Client: What is the target?

Consultant: It is a SpoVT-AbrB domain-containing protein from Acidilobus, possibly just one domain of it.

Client: The target sequence is: MSSGDEGKVDIGKMLSFIPPASTLYSKQSKIQEKRVKLIHDAAVEQGTLRISKKLATELGITDEAEIAVGGKIRLRLKAAIDESTDDDTSVWANPDEMREHGIADRSTVSVRSPK

The starting antibody Fv, with heavy chain (HC) and light chain (LC) each numbered sequentially, is: VH: EVQLVESGGGLVRPGRSLRLSCTVSGFTVSYSFISWVRQAPGKGLEWISFITGSGSGETKEYAASVKGRFTISRDDSKNIAYLQMNSLKTEDTAVYYCTRVIKYRTASSSYGRLAVWGQGTTVTVSS VL: DIQMTQSPSSLSASVGDRVTITCRTSQDISKSLAWYQQKPGKAPKLLIFDASKLQTGVPSRFSGSGSGTVFTLTISSLQPEDFAAYYCQQSKNNRWTFGQGTRLEIK

Where is the site?

Consultant: It centers on an acidic strand and loop, target A80 to D86, with a second loop around A43 and E45. Every structure and outcome here is predicted, and none is measured.

Client: What does HC S30→D do?

Consultant: It scores above the start and becomes the best design so far. In CDR-H1, S30 only grazes target D86, whereas aspartate hydrogen-bonds to target T85 and rests against it. HC S32 and R100 also gain backbone bonds to that loop. A carboxylate accepts hydrogen bonds well, which may explain its fit despite the acids nearby.

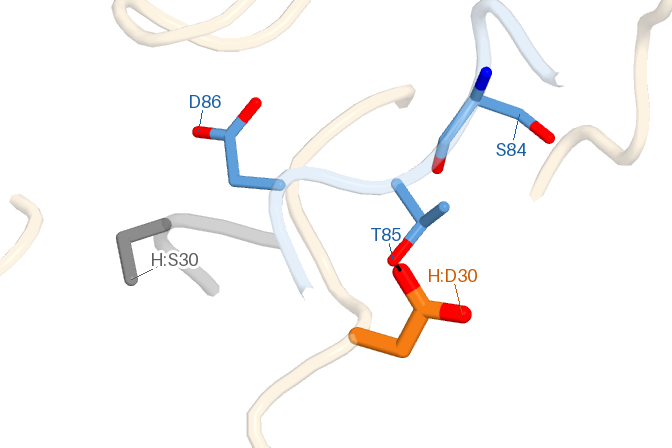
HC S30→D beside target S84, T85 and D86, with the old binder laid onto the new pose, the old side chain gray, the new orange and the target blue. These views use one predicted model apiece and draw its polar contacts as dashes; the text goes by what most predictions agree on, which may be fewer bonds.

Client: And HC S54→G + LC F49→M?

Consultant: That ranks lower, so neither swap stays. Glycine loses the serine's faint touch on target D86, and flexible methionine gives up the framework ring's contact with target A43. HC D30 and S32 also let go of T85. Either swap could be responsible.

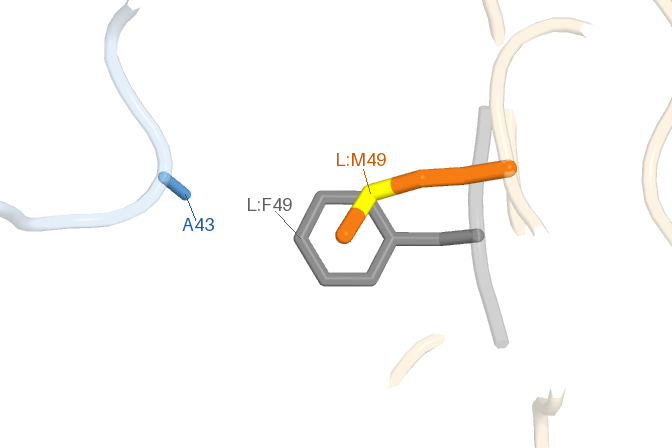
LC F49→M near target A43.

Client: How about HC R113→I + LC F49→V?

Consultant: The pair scores far below the best design so far. HC R113, in CDR-H3, lies near the like-charged target R50, so removing its charge could ease repulsion, while valine may be too short to reach target A43. With no reliable placement for the variant, neither idea can be checked.

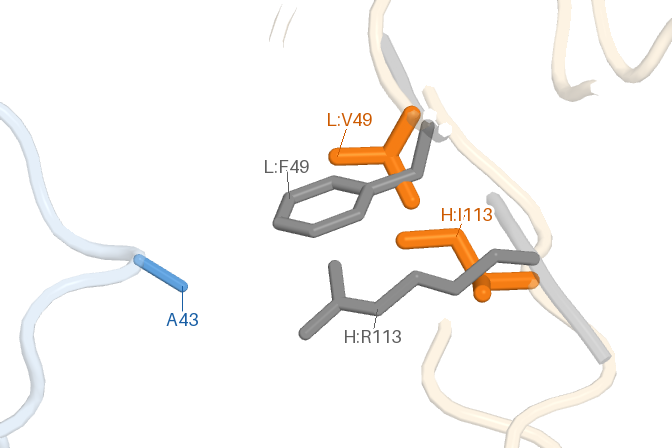
LC F49→V + HC R113→I with target A43, the variant laid onto the earlier design's pose.

Client: What comes of HC F33→W + HC R113→L + LC Q55→R?

Consultant: This step ranks higher, and all three swaps carry forward. HC F33 leans on target S84 alone; the larger tryptophan covers E83 too and forms hydrogen bonds with the backbone of both. Leucine makes no lasting contact but removes the positive charge near target R50. LC R55 reaches target A42, where glutamine had no stable partner.

The binder also shifts, bringing HC I102 against R50 and LC F49 against V44, while some CDR-H1 contacts with T85 and D86 go. Broader packing and less repulsion plausibly help, but no swap can take sole credit.

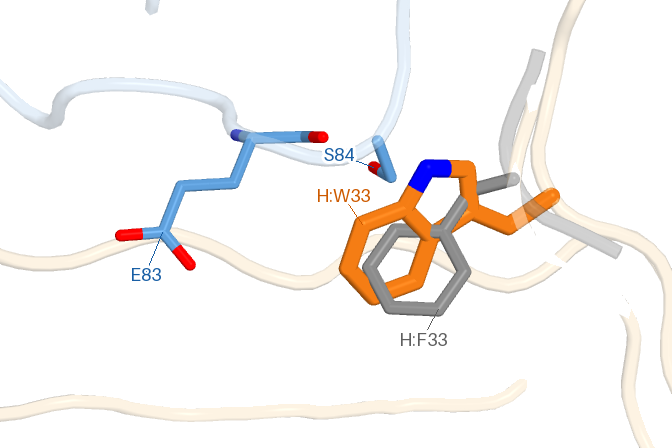
HC F33→W with target E83 and S84.

Client: What about HC S32→G + HC R105→P?

Consultant: It ranks far lower. Position 32 skims target S84 and T85 either way. R105, in CDR-H3, pairs its backbone with target I81, lies against that residue and forms a salt bridge with E83. Proline, with neither an amide hydrogen nor a charge, keeps only the packing. That looks the likelier cause, though glycine may also loosen CDR-H1.

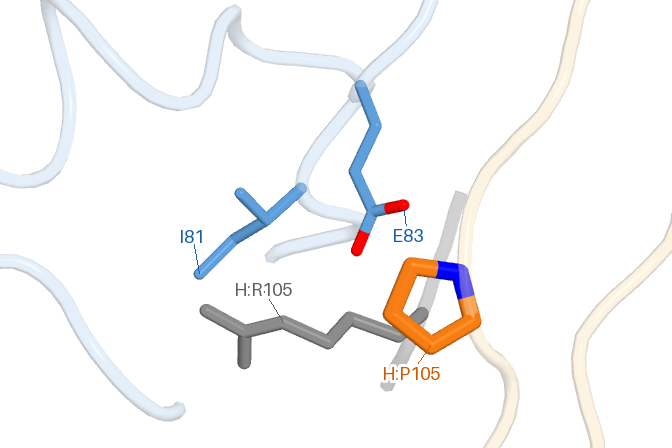
HC R105→P with target I81 and E83.

Client: And HC W33→F + HC V101→K + HC I102→G?

Consultant: The result is far below the best design so far, and its position on the target is uncertain. The swaps replace the tryptophan covering target E83 and S84, a valine whose backbone bonds to S84, and the isoleucine against R50. Earlier designs dock with F33, so I suspect the CDR-H3 swaps contribute.

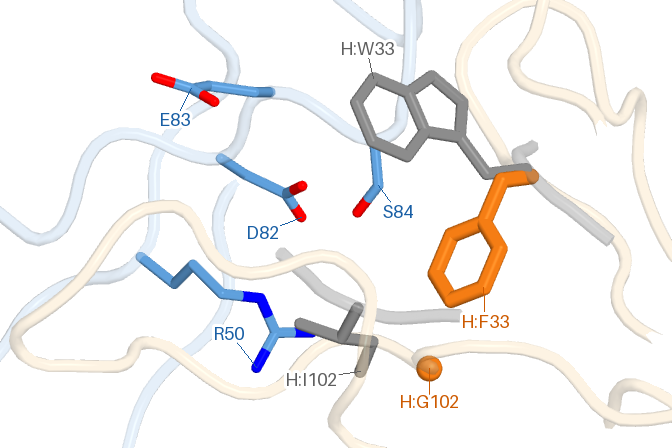
HC W33→F + HC I102→G with target R50, D82, E83 and S84, the variant laid onto the earlier design's pose.

Client: What does LC T56→G do alone?

Consultant: It scores below the best design so far. This CDR-L2 threonine nestles against target A42 and P95 and hydrogen-bonds to N94. Glycine keeps the backbone bond to A42 but loses the rest, and LC F49 slips off V44. Threonine's methyl and hydroxyl seem well matched to this partly nonpolar, partly polar spot.

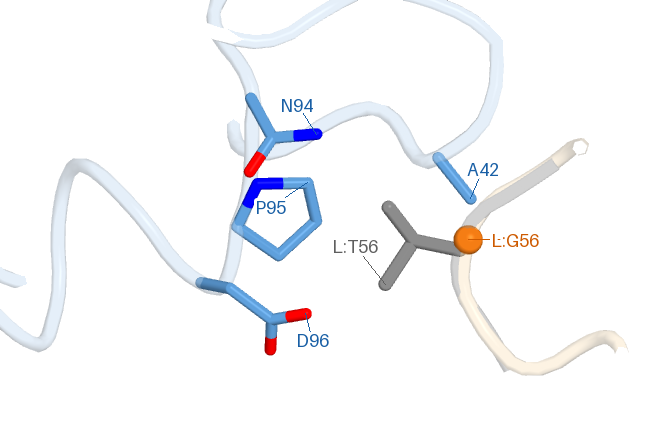
LC T56→G with target A42, N94, P95 and D96.

Client: How does HC I102→F + HC R105→L + LC R55→G fare?

Consultant: It ranks far lower. Phenylalanine leaves target R50 and only brushes S84. Leucine retains the backbone bond to I81 but loses the packing there and the E83 salt bridge, while glycine releases A42. The binder moves, and although HC Y104 gains a hydrogen bond to R50, HC W33 and V101 lose theirs to S84. The losses are too widespread to blame on one swap.

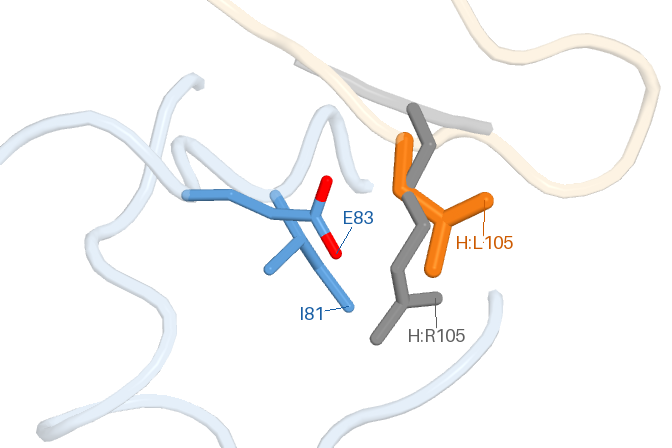
HC R105→L with target I81 and E83.

Client: And HC K103→Y?

Consultant: That scores far below the best design so far. Tyrosine keeps this CDR-H3 position's backbone bonds to target E83 and S84, adds another to S84 and lies against E83, so the contacts don't explain the drop. Perhaps the acidic surroundings favor lysine's charge, even without a steady salt bridge at this stage.

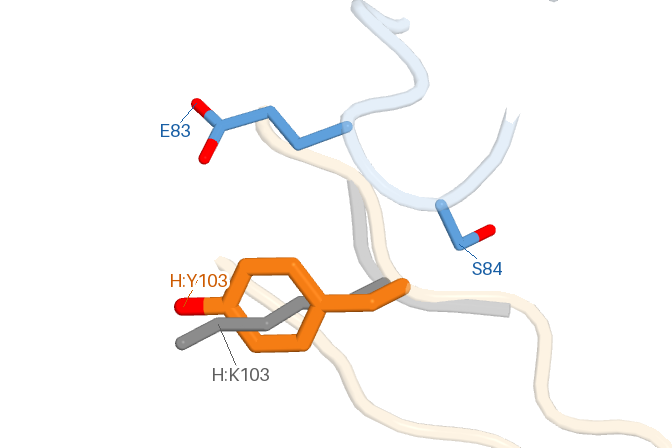
HC K103→Y with target E83 and S84.

Client: What happens with HC S54→E + LC K53→R?

Consultant: It ranks far lower, with no dependable docking. Glutamate adds negative charge where serine sits beside target D86, which could repel. LC K53 forms a salt bridge with target E45; arginine preserves the charge but has a broader tip that may fit differently. Their effects can't be separated.

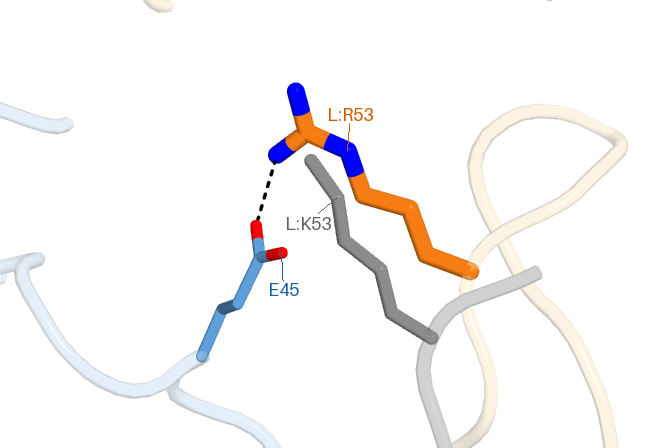
LC K53→R with target E45.

Client: What about HC Y31→S + LC W96→F?

Consultant: This scores above the best design so far, and both swaps are kept. Tyrosine simply rests on target D86, while serine keeps that contact and adds a hydrogen bond to its backbone, though HC G55 loses its bond to D86. LC position 96, in CDR-L3, has no consistent target contact either way. A small hydroxyl side chain may suit the polar loop, but an indirect LC effect is possible.

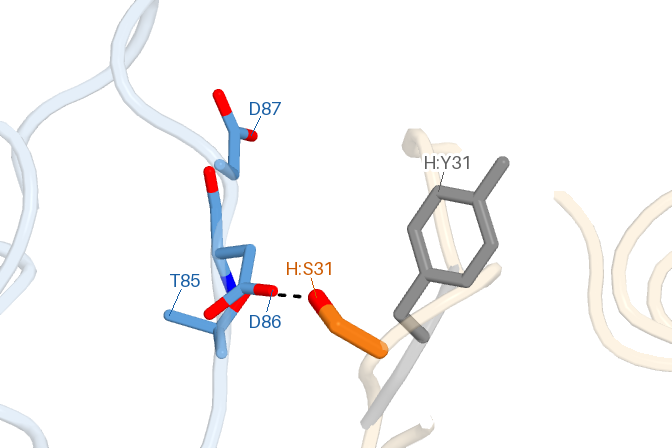
HC Y31→S with target T85, D86 and D87.

Client: And HC R100→L + HC I102→L?

Consultant: They rank far lower, and the complex can't be modelled with confidence. R100 only lightly meets target S84 and T85, but may supply useful charge or support CDR-H3. Leucine branches differently from isoleucine, which might spoil the fit against target R50.

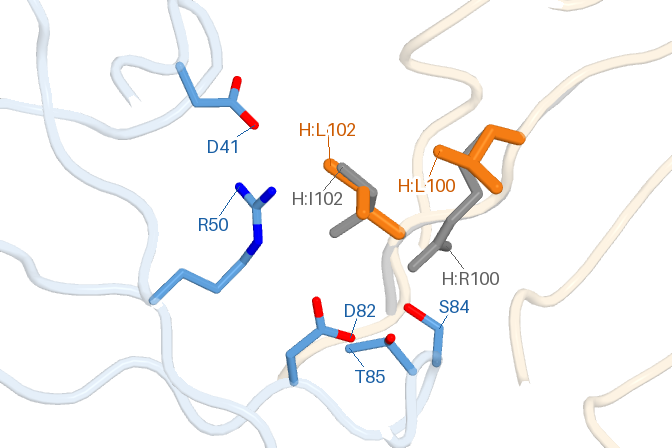
HC I102→L + HC R100→L with target D41, R50, D82, S84 and T85, the variant laid onto the earlier design's pose.

Client: How about HC W33→Y + LC T56→K?

Consultant: The variant scores far below the best design so far and finds no convincing placement. Tyrosine offers less ring surface to target E83 and S84, and long, charged lysine may not fit threonine's place by A42, N94 and P95. Both explanations are inferences.

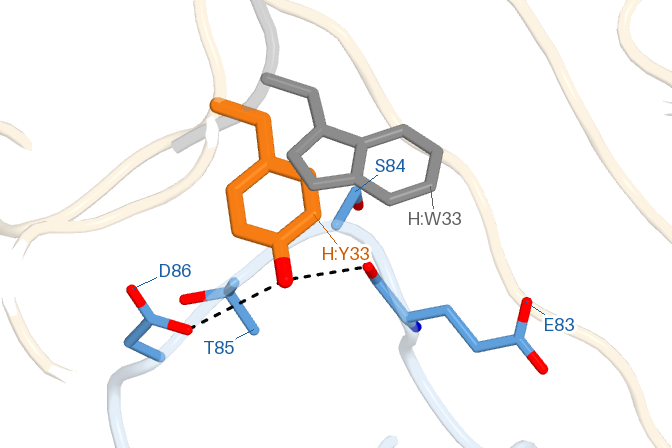
HC W33→Y with target E83, S84, T85 and D86.

Client: What does HC Y104→G + LC F49→Y give?

Consultant: It ranks lower. The CDR-H3 ring spans target R50, A80 and D82, whereas glycine merely grazes I81 and E83. LC Y49 gains hydrogen bonds to the backbone of target A43 and E45, but stops packing against V44 and E45. Lost packing on both chains may outweigh the new bonds.

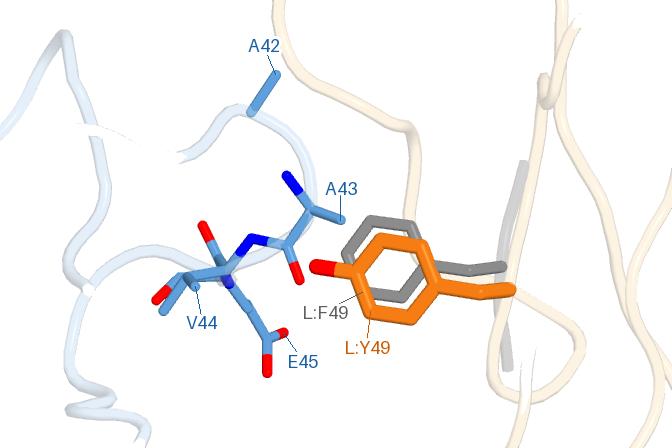
LC F49→Y with target A42, A43, V44 and E45.

Client: Which design is best overall?

Consultant: The one carrying HC S30→D + HC Y31→S + HC F33→W + HC R113→L + LC Q55→R + LC W96→F. It ranks far higher than the start, with a confidently predicted interface. Its sequence is: VH: EVQLVESGGGLVRPGRSLRLSCTVSGFTVDSSWISWVRQAPGKGLEWISFITGSGSGETKEYAASVKGRFTISRDDSKNIAYLQMNSLKTEDTAVYYCTRVIKYRTASSSYGLLAVWGQGTTVTVSS VL: DIQMTQSPSSLSASVGDRVTITCRTSQDISKSLAWYQQKPGKAPKLLIFDASKLRTGVPSRFSGSGSGTVFTLTISSLQPEDFAAYYCQQSKNNRFTFGQGTRLEIK

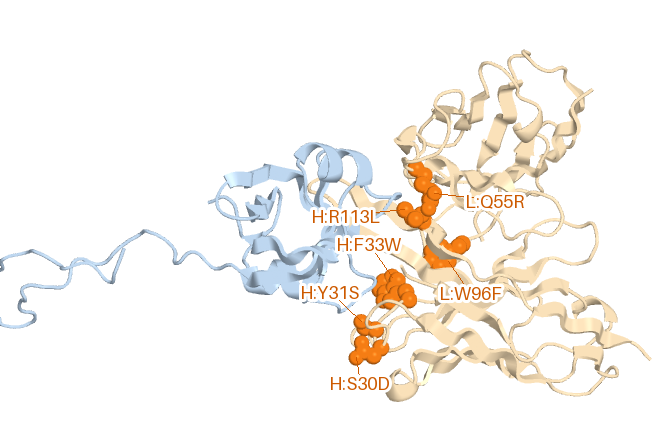
The whole final complex, with the target pale blue, the binder pale orange and side chains that differ from the start as orange spheres.

Client: So what does this target want from a binder?

Consultant: The predictions favor a CDR-H3 that pairs its backbone with target I81, E83 and S84, with positive side chains at HC 103 and 105, and HC I102 and Y104 covering R50. In CDR-H1 they favor tryptophan at 33 and small polar residues at 30 and 31 beside T85 and D86. On the LC, they favor F49 along target A43 to E45, K53 paired with E45, R55 against A42, and T56 by N94 and P95.

Avoid trimming contact side chains to glycine, breaking the HC R105 salt bridge, or trading HC K103 for tyrosine. Positive charge near target R50 and an acid at HC 54 are also suspect. The single swaps at HC 30, HC 103 and LC 56 give the clearest evidence; the other preferences are inferred from contacts and combined swaps.